# Mutating an antibody against a LuxR-type domain

The target was a bacterial protein containing a LuxR-type helix-turn-helix domain. An antibody Fv was modelled against a mostly helical site that mixed charged and hydrophobic side chains.

Target sequence: MNANVQGLYQTLTPREKEVMALVTSGLMNKQVAAQVGLSEITVKIHRGHVMRKMAARSLADLVRMAEVLGLTVPPR

Starting Fv: VH: EVQLVESGGGLVQPGGSLRLSCAASGFTFSSYSMHWVRQATGKGLEWVSGIYTNGVALYPDSVKGRFTISRENAKNSLYLQMNSLRAGDTAVYYCARTKVDEYGEPKDMDVWGQGTTVTVSS VL: DIQMTQSPSTLSASVGDRVTITCRASQSDGEAVAWYQQKPGKAPKLLIYKNSNLQSGVPSRFSGSGSGTEFTLTISSLQPDDFATYYCKQNAFLGTFGQGTKVEIK

Folding the sequences together gives this model.
């Protein structure tokens, strides 16, 4: 399980990994864009690549994968 | 003036722990992503960790699980908790900030501190 | 991860020379790079961001270019203050630094 998710994660580009971490922390595309200095359209493209490369069928699935990877701490 | 000042470096045995601090002044700390970057003597720069304004943190595989970056926006302070230290972690540790300018353009690490030295030695 | 390889590792040049340093990514991810200058005992200083934008206060003899997998830093006429080590880094947090290029006096 963890090795498969880790293996998929390693296929992401550095920016895709960052987008995954921010999206799964609960940020909307516009908020992600502001954090990384990209356009919202570019963030949507990266998010699409993340979903495809991670084989995630939903945001909830991606959040579970991020938790397995230890990527995000929920904001308090 | 815009300033970052690191502290907390020192000599520690392998397997030990150390906590670095970075005090920020002269700018709105909460508006900036922050970084730790290290440099071993005679070696290049290595990005060690970064934290976004909302507290989301990222790490390279070399330190993931051992290092924890954190920030206290109310105190204009950035931290790096380093556990399970190894000889390979010996380096000068810099803190740095990243900001998006008024036109939405990212500016990479535009302000750096002077560095604090961590030595991991038996 | 994407490896950033700089060339050359060391460069000997004279004052007045045109100097070009190349940074090559192991694969294209569409991300921009920044260039940093570092002198012994000092913290790095940002020179160029987003491939070609000159940081405030940096002399106009510095310029950057490139996209995809190949990026360059150019010093049009080397000055004594320019003898230093230069690093590239991808914009993304997880982007790595190149190994550095030391520019030495000939």
């Amino acid at each position: 399980m963890n090795a498969n998710v880790q293996g998929l994660y390693q296929t992401l580009t550095p920016r895709e990994k960052e987008v995954m971490a921010l999206v799964t922390s609960g940020l909307m595309n516009k908020q992600v864009a502001a954090q990384v200095g990209l356009s919202e359209i570019t963030v949507k493209i990266h998010r699409g690549h993340v979903m495809r490369k991670m084989a995630a069928r939903s945001l909830a699935d991606l959040v579970r994968m991020a938790e397995v990877l230890g990527l995000t701490v929920p904001p308090r | 003036e815009v300033q970052l000042v690191e502290s907390g470096g020192g000599l520690v045995q392998p397997g030990g722990s150390l906590r670095l601090s970075c005090a920020a002044s002269g700018f709105t700390f909460s508006s900036y992503s922050m970084h730790w970057v290290r440099q071993a003597t005679g070696k290049g720069l290595e990005w060690v960790s970064g934290i976004y304004t909302n507290g989301v943190a990222l790490y390279p595989d070399s330190v993931k699980g051992r290092f924890t970056i954190s920030r206290e926006n109310a105190k204009n302070s950035l931290y790096l908790q380093m556990n399970s230290l190894r000889a390979g972690d010996t380096a000068v540790y810099y803190c740095a900030r990243t900001k998006v300018d008024e036109y939405g353009e990212p500016k990479d690490m535009d302000v750096w501190g002077q560095g604090t030295t961590v030595t991991v030695s038996s | 991860d994407i490896q950033m390889t700089q060339s050359p590792s060391t460069l000997s040049a004279s004052v007045g020379d045109r100097v070009t340093i190349t940074c090559r990514a192991s694969q294209s991810d569409g991300e921009a790079v920044a260039w940093y200058q570092q002198k012994p005992g000092k913290a790095p200083k940002l020179l160029i961001y987003k491939n070609s934008n000159l940081q405030s206060g940096v002399p106009s003899r510095f310029s950057g270019s490139g996209s995809g997998t190949e990026f360059t830093l150019t010093i049009s006429s080397l000055q004594p203050d320019d003898f230093a080590t230069y690093y590239c880094k991808q914009n993304a947090f997880l982007g790595t630094f190149g190994q550095g290029t030391k520019v030495e006096i000939k």

HC and LC mark the antibody's heavy and light chains, each numbered sequentially; residues without a chain label belong to the target. Initially, the HC met A21, L22, Q35 and V36, the LC met T13, P14, R15 and K17, and both reached E18. All structures and binding effects here were computed, not measured. Each mutant was compared with the template, the best design up to that point.

## The HC loops and the LC contacts around P14

The first mutant combined HC E to S at position 102, HC P to V at 106 and LC N to A at 51. It ranked better and became the template. HC V106 settled against G37, which proline had only grazed, while HC S102 brushed A34 and LC A51 stayed clear. HC V100 gained contact with Q35, although HC T53 lost a backbone hydrogen bond there. Closer loop packing may explain the gain.

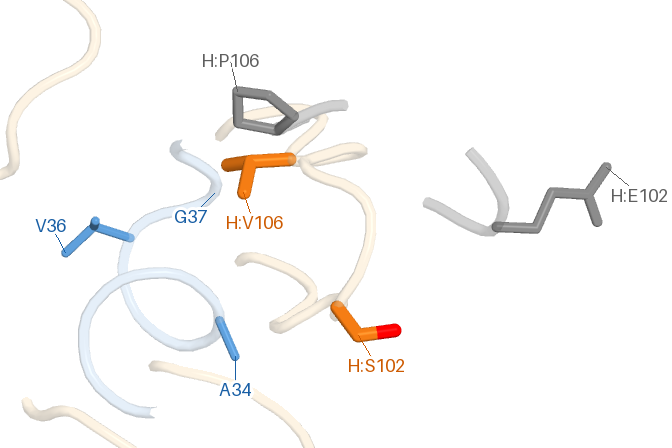
HC P to V at 106 and E to S at 102 near A34, V36 and G37, with old side chains gray, new ones orange and target residues blue. Throughout, dashed lines are the polar contacts of just the one model drawn; the description keeps to bonds found in a majority of the models.

HC G to Y at position 104, with LC D to I at 29 and A to D at 92, ranked far worse. No reliable complex emerged. LC A92 had fitted against P14 and R15, where a larger, charged group may have been hard to accommodate.

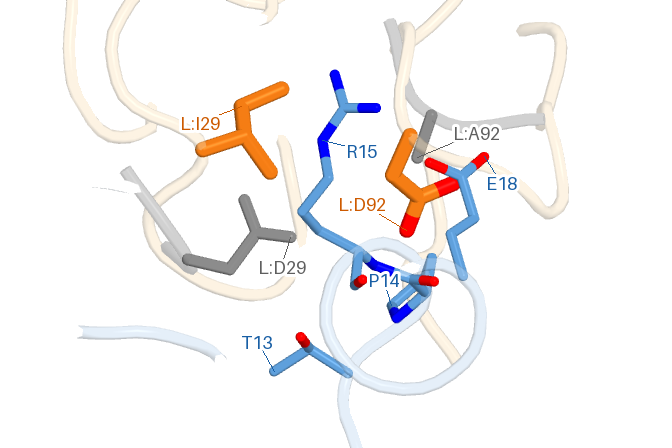
LC A to D at 92 and D to I at 29, overlaid on the template's pose near T13, P14 and R15.

HC Y to N at position 32 and V to P at 106 were together predicted to be harmless, and the template was kept. HC position 32 remained outside the interface. Proline covered G37 this time, and HC V100 left Q35 at no apparent cost.

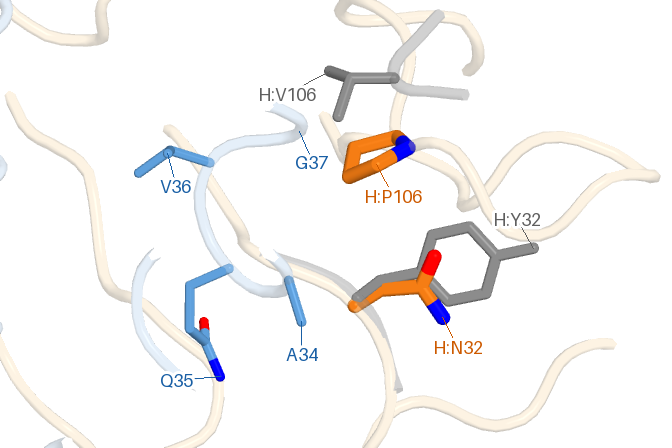
HC V to P at 106 and Y to N at 32, with Q35 and G37.

The predicted effect of HC A to L at position 57, with LC E to K at 31 and L to F at 94, was strongly negative. The mutant could not be placed with confidence. Lysine probably repelled R15, the salt-bridge partner of LC E31, and phenylalanine may have crowded P14 and K17.

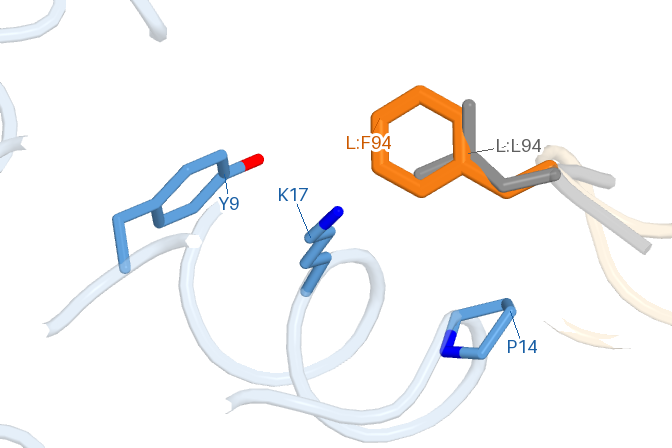
LC L to F at 94 beside Y9, P14 and K17.

With HC V to I at position 56, V to H at 100 and S to I at 102, the modelled interaction got weaker. HC I56 kept L22 but traded A21 and V73 for S25, perhaps a poorer match for a hydrophobic group. HC H100 hydrogen-bonded to the Q35 backbone, while HC I102 found no lasting partner.

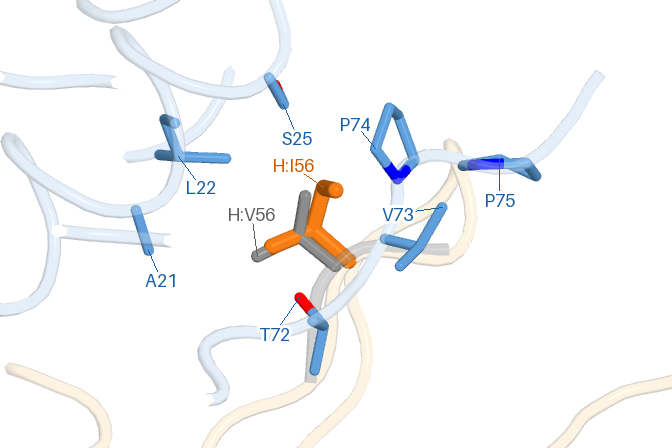
HC V to I at 56 among A21, L22, S25 and V73.

HC K to M at position 99, with LC N to H at 91 and L to P at 94, was expected to reduce affinity sharply. LC H91 gained a hydrogen bond to R15, but LC P94 only grazed P14, where leucine had covered both P14 and K17. HC contacts with Q35 and V36 also thinned. Lost packing plausibly outweighed the new bond.

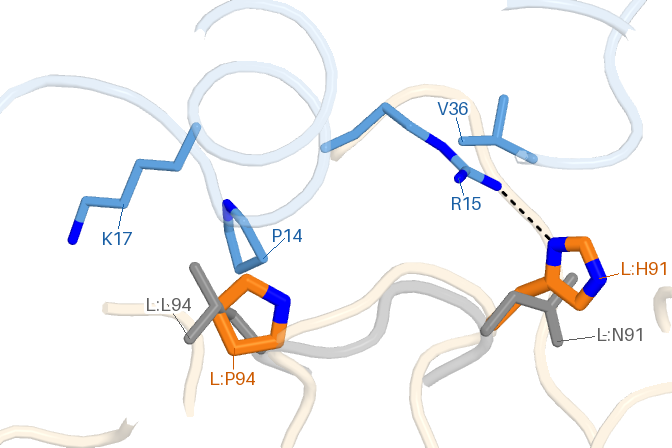
LC L to P at 94 and N to H at 91 near P14, R15 and K17.

## CDR-H2 and the region around R15 and E18

HC N to R at position 54, A to L at 57 and L to I at 58 ranked far worse, with no dependable pose. HC N54 had hydrogen-bonded to S25 and HC L58 had rested on E18; the new shapes may have suited neither contact.

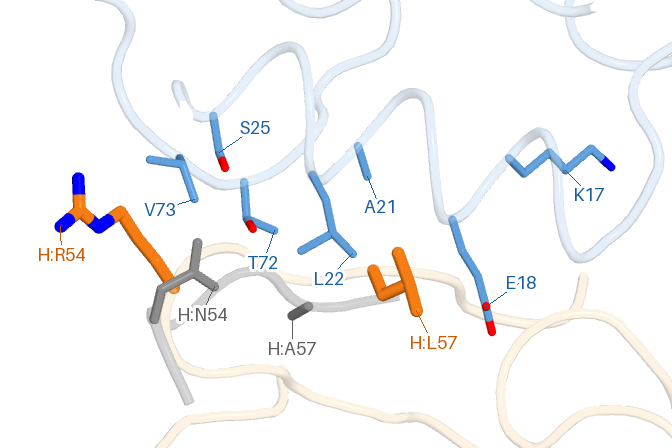
HC N to R at 54 and A to L at 57, overlaid on the template's pose near A21 and S25.

HC Y to F at position 52 with LC E to D at 31 was predicted to be helpful and became the template. Lacking the hydroxyl, HC F52 packed against E18 instead of hydrogen-bonding to it, and retained L22, Q35 and V36. The shorter LC D31 kept the R15 salt bridge. Either mutation could have supplied the gain.

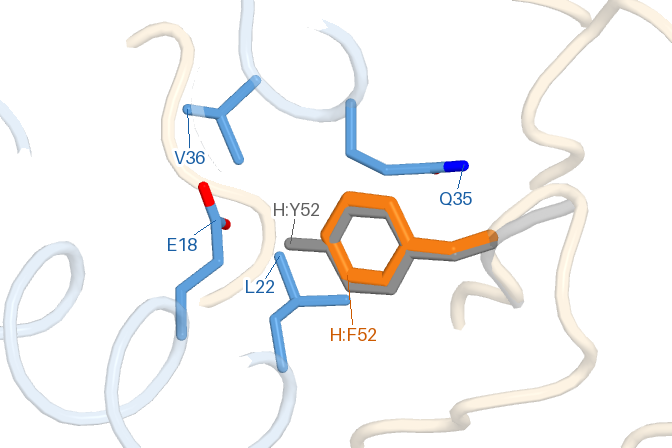
HC Y to F at 52 among E18, L22, Q35 and V36.

The modelled interaction became much weaker with HC K to Y at position 107 and LC A to V at 92. Both new side chains reached E18, and HC Y107 met V36 as HC F52 lost it. The added bulk may have disturbed an existing fit.

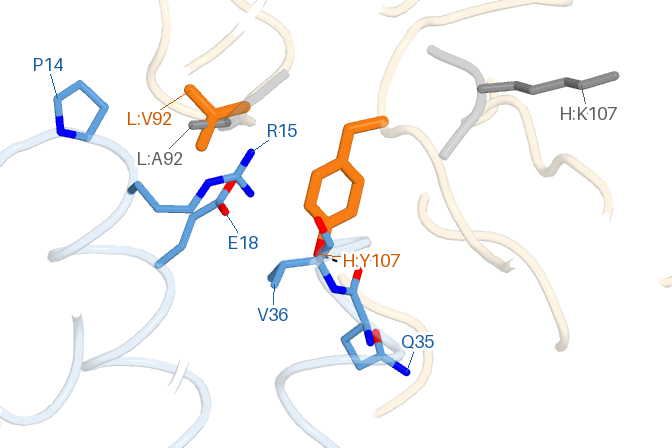
LC A to V at 92 and HC K to Y at 107 near R15, E18 and V36.

HC T to F at position 53, V to I at 56 and V to P at 106 were predicted to be very harmful together. HC F53 reached L27 but gave up threonine's hydrogen bonding to Q35, a likely cost. HC I56 left L22, and HC positions 52 and 106 lost V36.

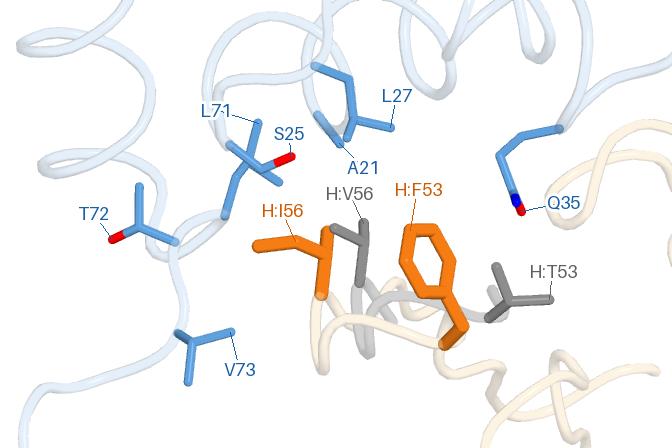
HC V to I at 56 and T to F at 53 near A21, L27 and Q35.

HC V to Y at position 56 and L to D at 58, with LC G to Y at 95, ranked far worse. Its placement was uncertain. Aspartate beside E18 would invite repulsion, and the tyrosines may have lacked room.

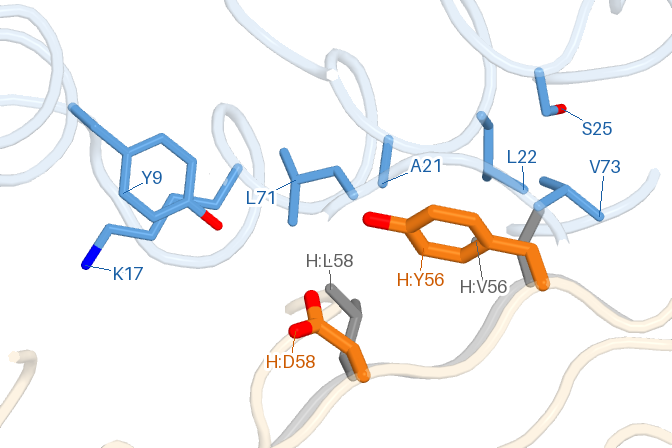
HC V to Y at 56 and L to D at 58, overlaid on the template's pose near K17, A21 and L22.

Reverting HC F to Y at position 52, HC V to P at 106 and LC D to E at 31 had a negative predicted effect. The E18 hydrogen bond returned and the R15 salt bridge persisted. However, HC P106 lost valine's hold on V36 and G37, which new loop contacts with A34 and S39 may not have offset.

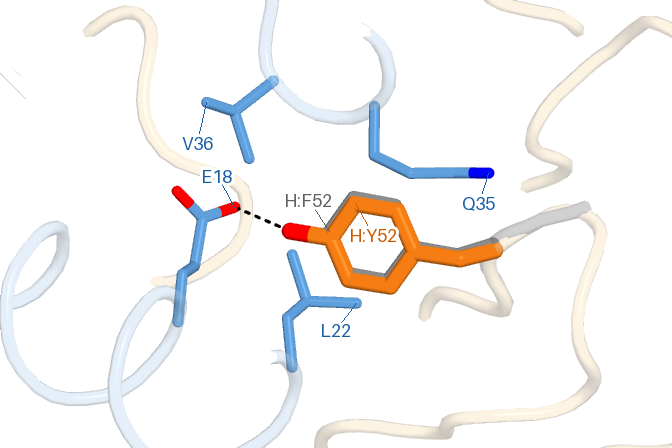
HC F to Y at 52 beside E18, L22, Q35 and V36.

HC Y to N at position 32 and F to Y at 52, with LC N to H at 91, ranked better and became the template. HC Y52 regained its E18 hydrogen bond but lost V36. LC H91 merely brushed R15, to which asparagine had hydrogen-bonded, and HC N32 stayed clear. These contacts did not readily explain the gain.

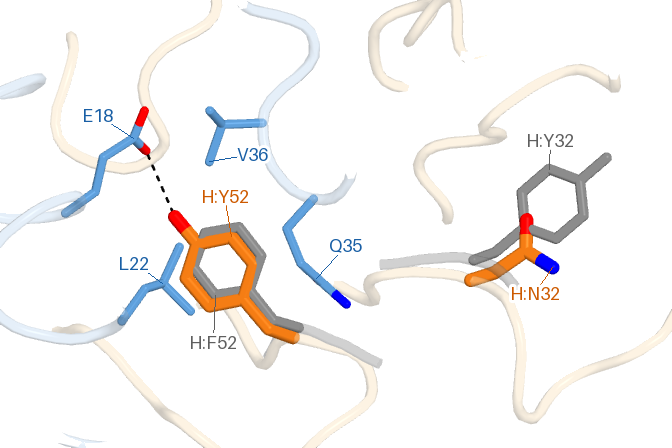
HC F to Y at 52 and Y to N at 32, with E18, L22 and Q35.

## Polar contacts at S25, T13 and Q35

HC Y to L at position 52 and N to Y at 54, with LC D to E at 31, were expected to reduce affinity greatly. HC L52 still touched L22 and Q35, and HC Y54 reached L27, but their predecessors' hydrogen bonds to E18 and S25 vanished. LC D29 also lost its packing against R15. Any of these losses could have contributed.

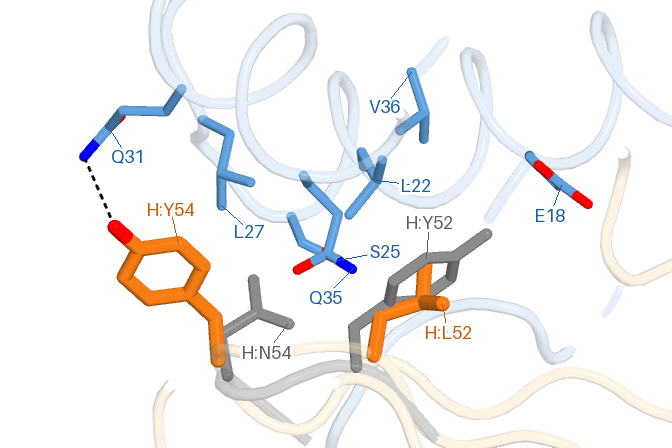
HC Y to L at 52 and N to Y at 54 near E18, S25 and L27.

The predicted effect was strongly negative for HC N to S at position 54 and L to H at 58, with LC F to W at 93. No trustworthy pose was found. Serine may have fallen short of S25, or the new rings may have crowded E18.

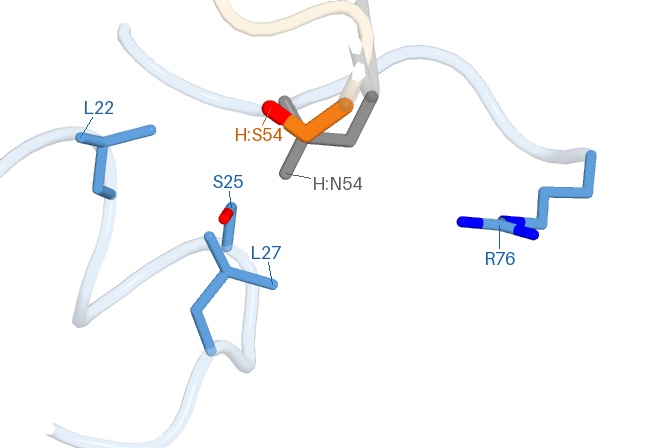
HC N to S at 54, overlaid on the template's pose near S25 and L27.

HC V to A at position 56 and L to N at 58, with LC D to N at 29, ranked far worse and gave no convincing complex. The HC mutations removed hydrophobic surface facing E18, A21 and L22, while the LC mutation removed a negative charge beside R15. Both changes were plausibly costly.

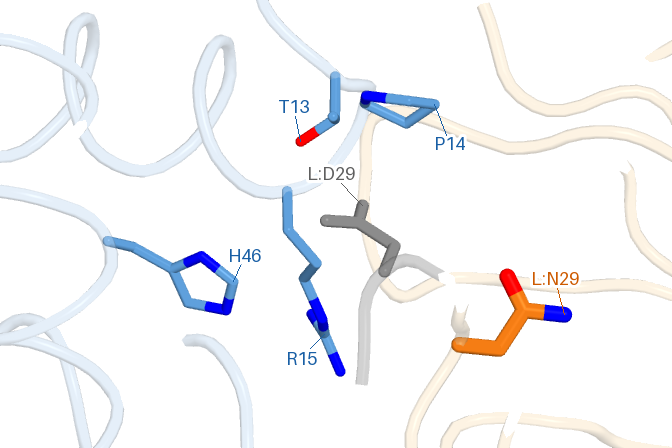
LC D to N at 29, overlaid on the template's pose near T13 and R15.

With HC T to S at position 53 and V to N at 106, plus LC L to I at 94, the modelled interaction got far weaker. HC S53 preserved the Q35 hydrogen bond, but HC N106 exchanged packing for a hydrogen bond to the V36 backbone, and LC I94 lost P14. Reduced hydrophobic contact was a possible cause.

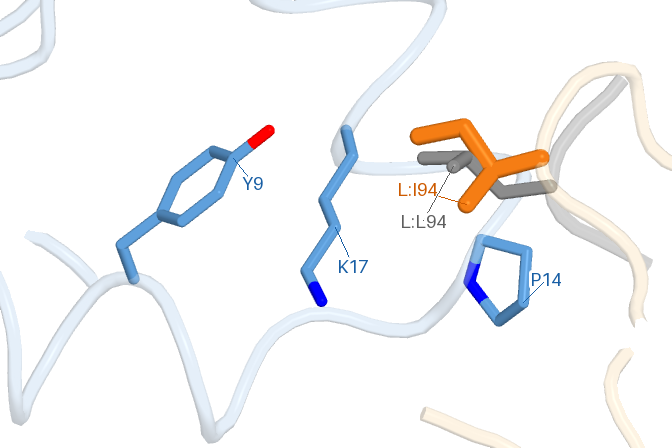
LC L to I at 94 beside Y9, P14 and K17.

## The whole interface

The best design ranked far better than the start and had a confidently predicted interface. It carried the new residues N32, S102 and V106 in the HC, and D31, A51 and H91 in the LC.

Final Fv: VH: EVQLVESGGGLVQPGGSLRLSCAASGFTFSSNSMHWVRQATGKGLEWVSGIYTNGVALYPDSVKGRFTISRENAKNSLYLQMNSLRAGDTAVYYCARTKVDSYGEVKDMDVWGQGTTVTVSS VL: DIQMTQSPSTLSASVGDRVTITCRASQSDGDAVAWYQQKPGKAPKLLIYKASNLQSGVPSRFSGSGSGTEFTLTISSLQPDDFATYYCKQHAFLGTFGQGTKVEIK

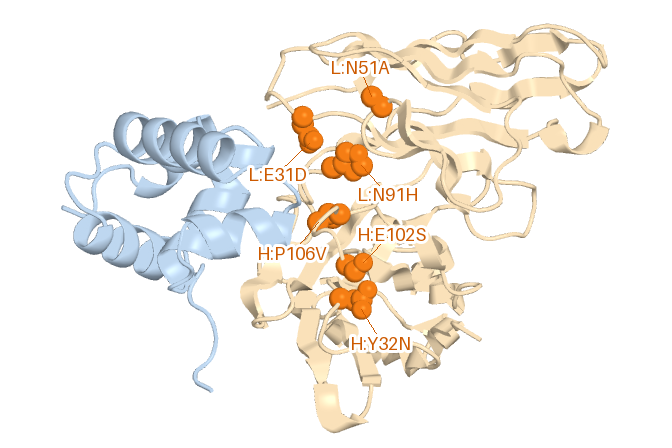
The final complex, with the target pale blue, the antibody pale orange and side chains that differ from the start as orange spheres.

Because mutations always came in groups, the preference at any single position remained an inference. On the HC, the predictions favored an aromatic ring at 52 against L22 and Q35, with compact polar T53 and N54 hydrogen-bonding to the target's Q35 and S25. They also favored aliphatic packing: HC V56 on A21 and L22, HC L58 on E18 and, less clearly, HC V106 on V36 and G37.

On the LC, they favored acidic side chains near the target's basic ones, with LC D29 and D31 at R15; LC D1, never varied, paired with K17. Small LC A92 and hydrophobic LC L94 covered P14, while the LC F93 backbone hydrogen-bonded to E18. The predictions argued against like charges beside R15 or E18, extra bulk at HC 56 or LC 92, and replacing the leucine at HC 58 or LC 94, even with isoleucine.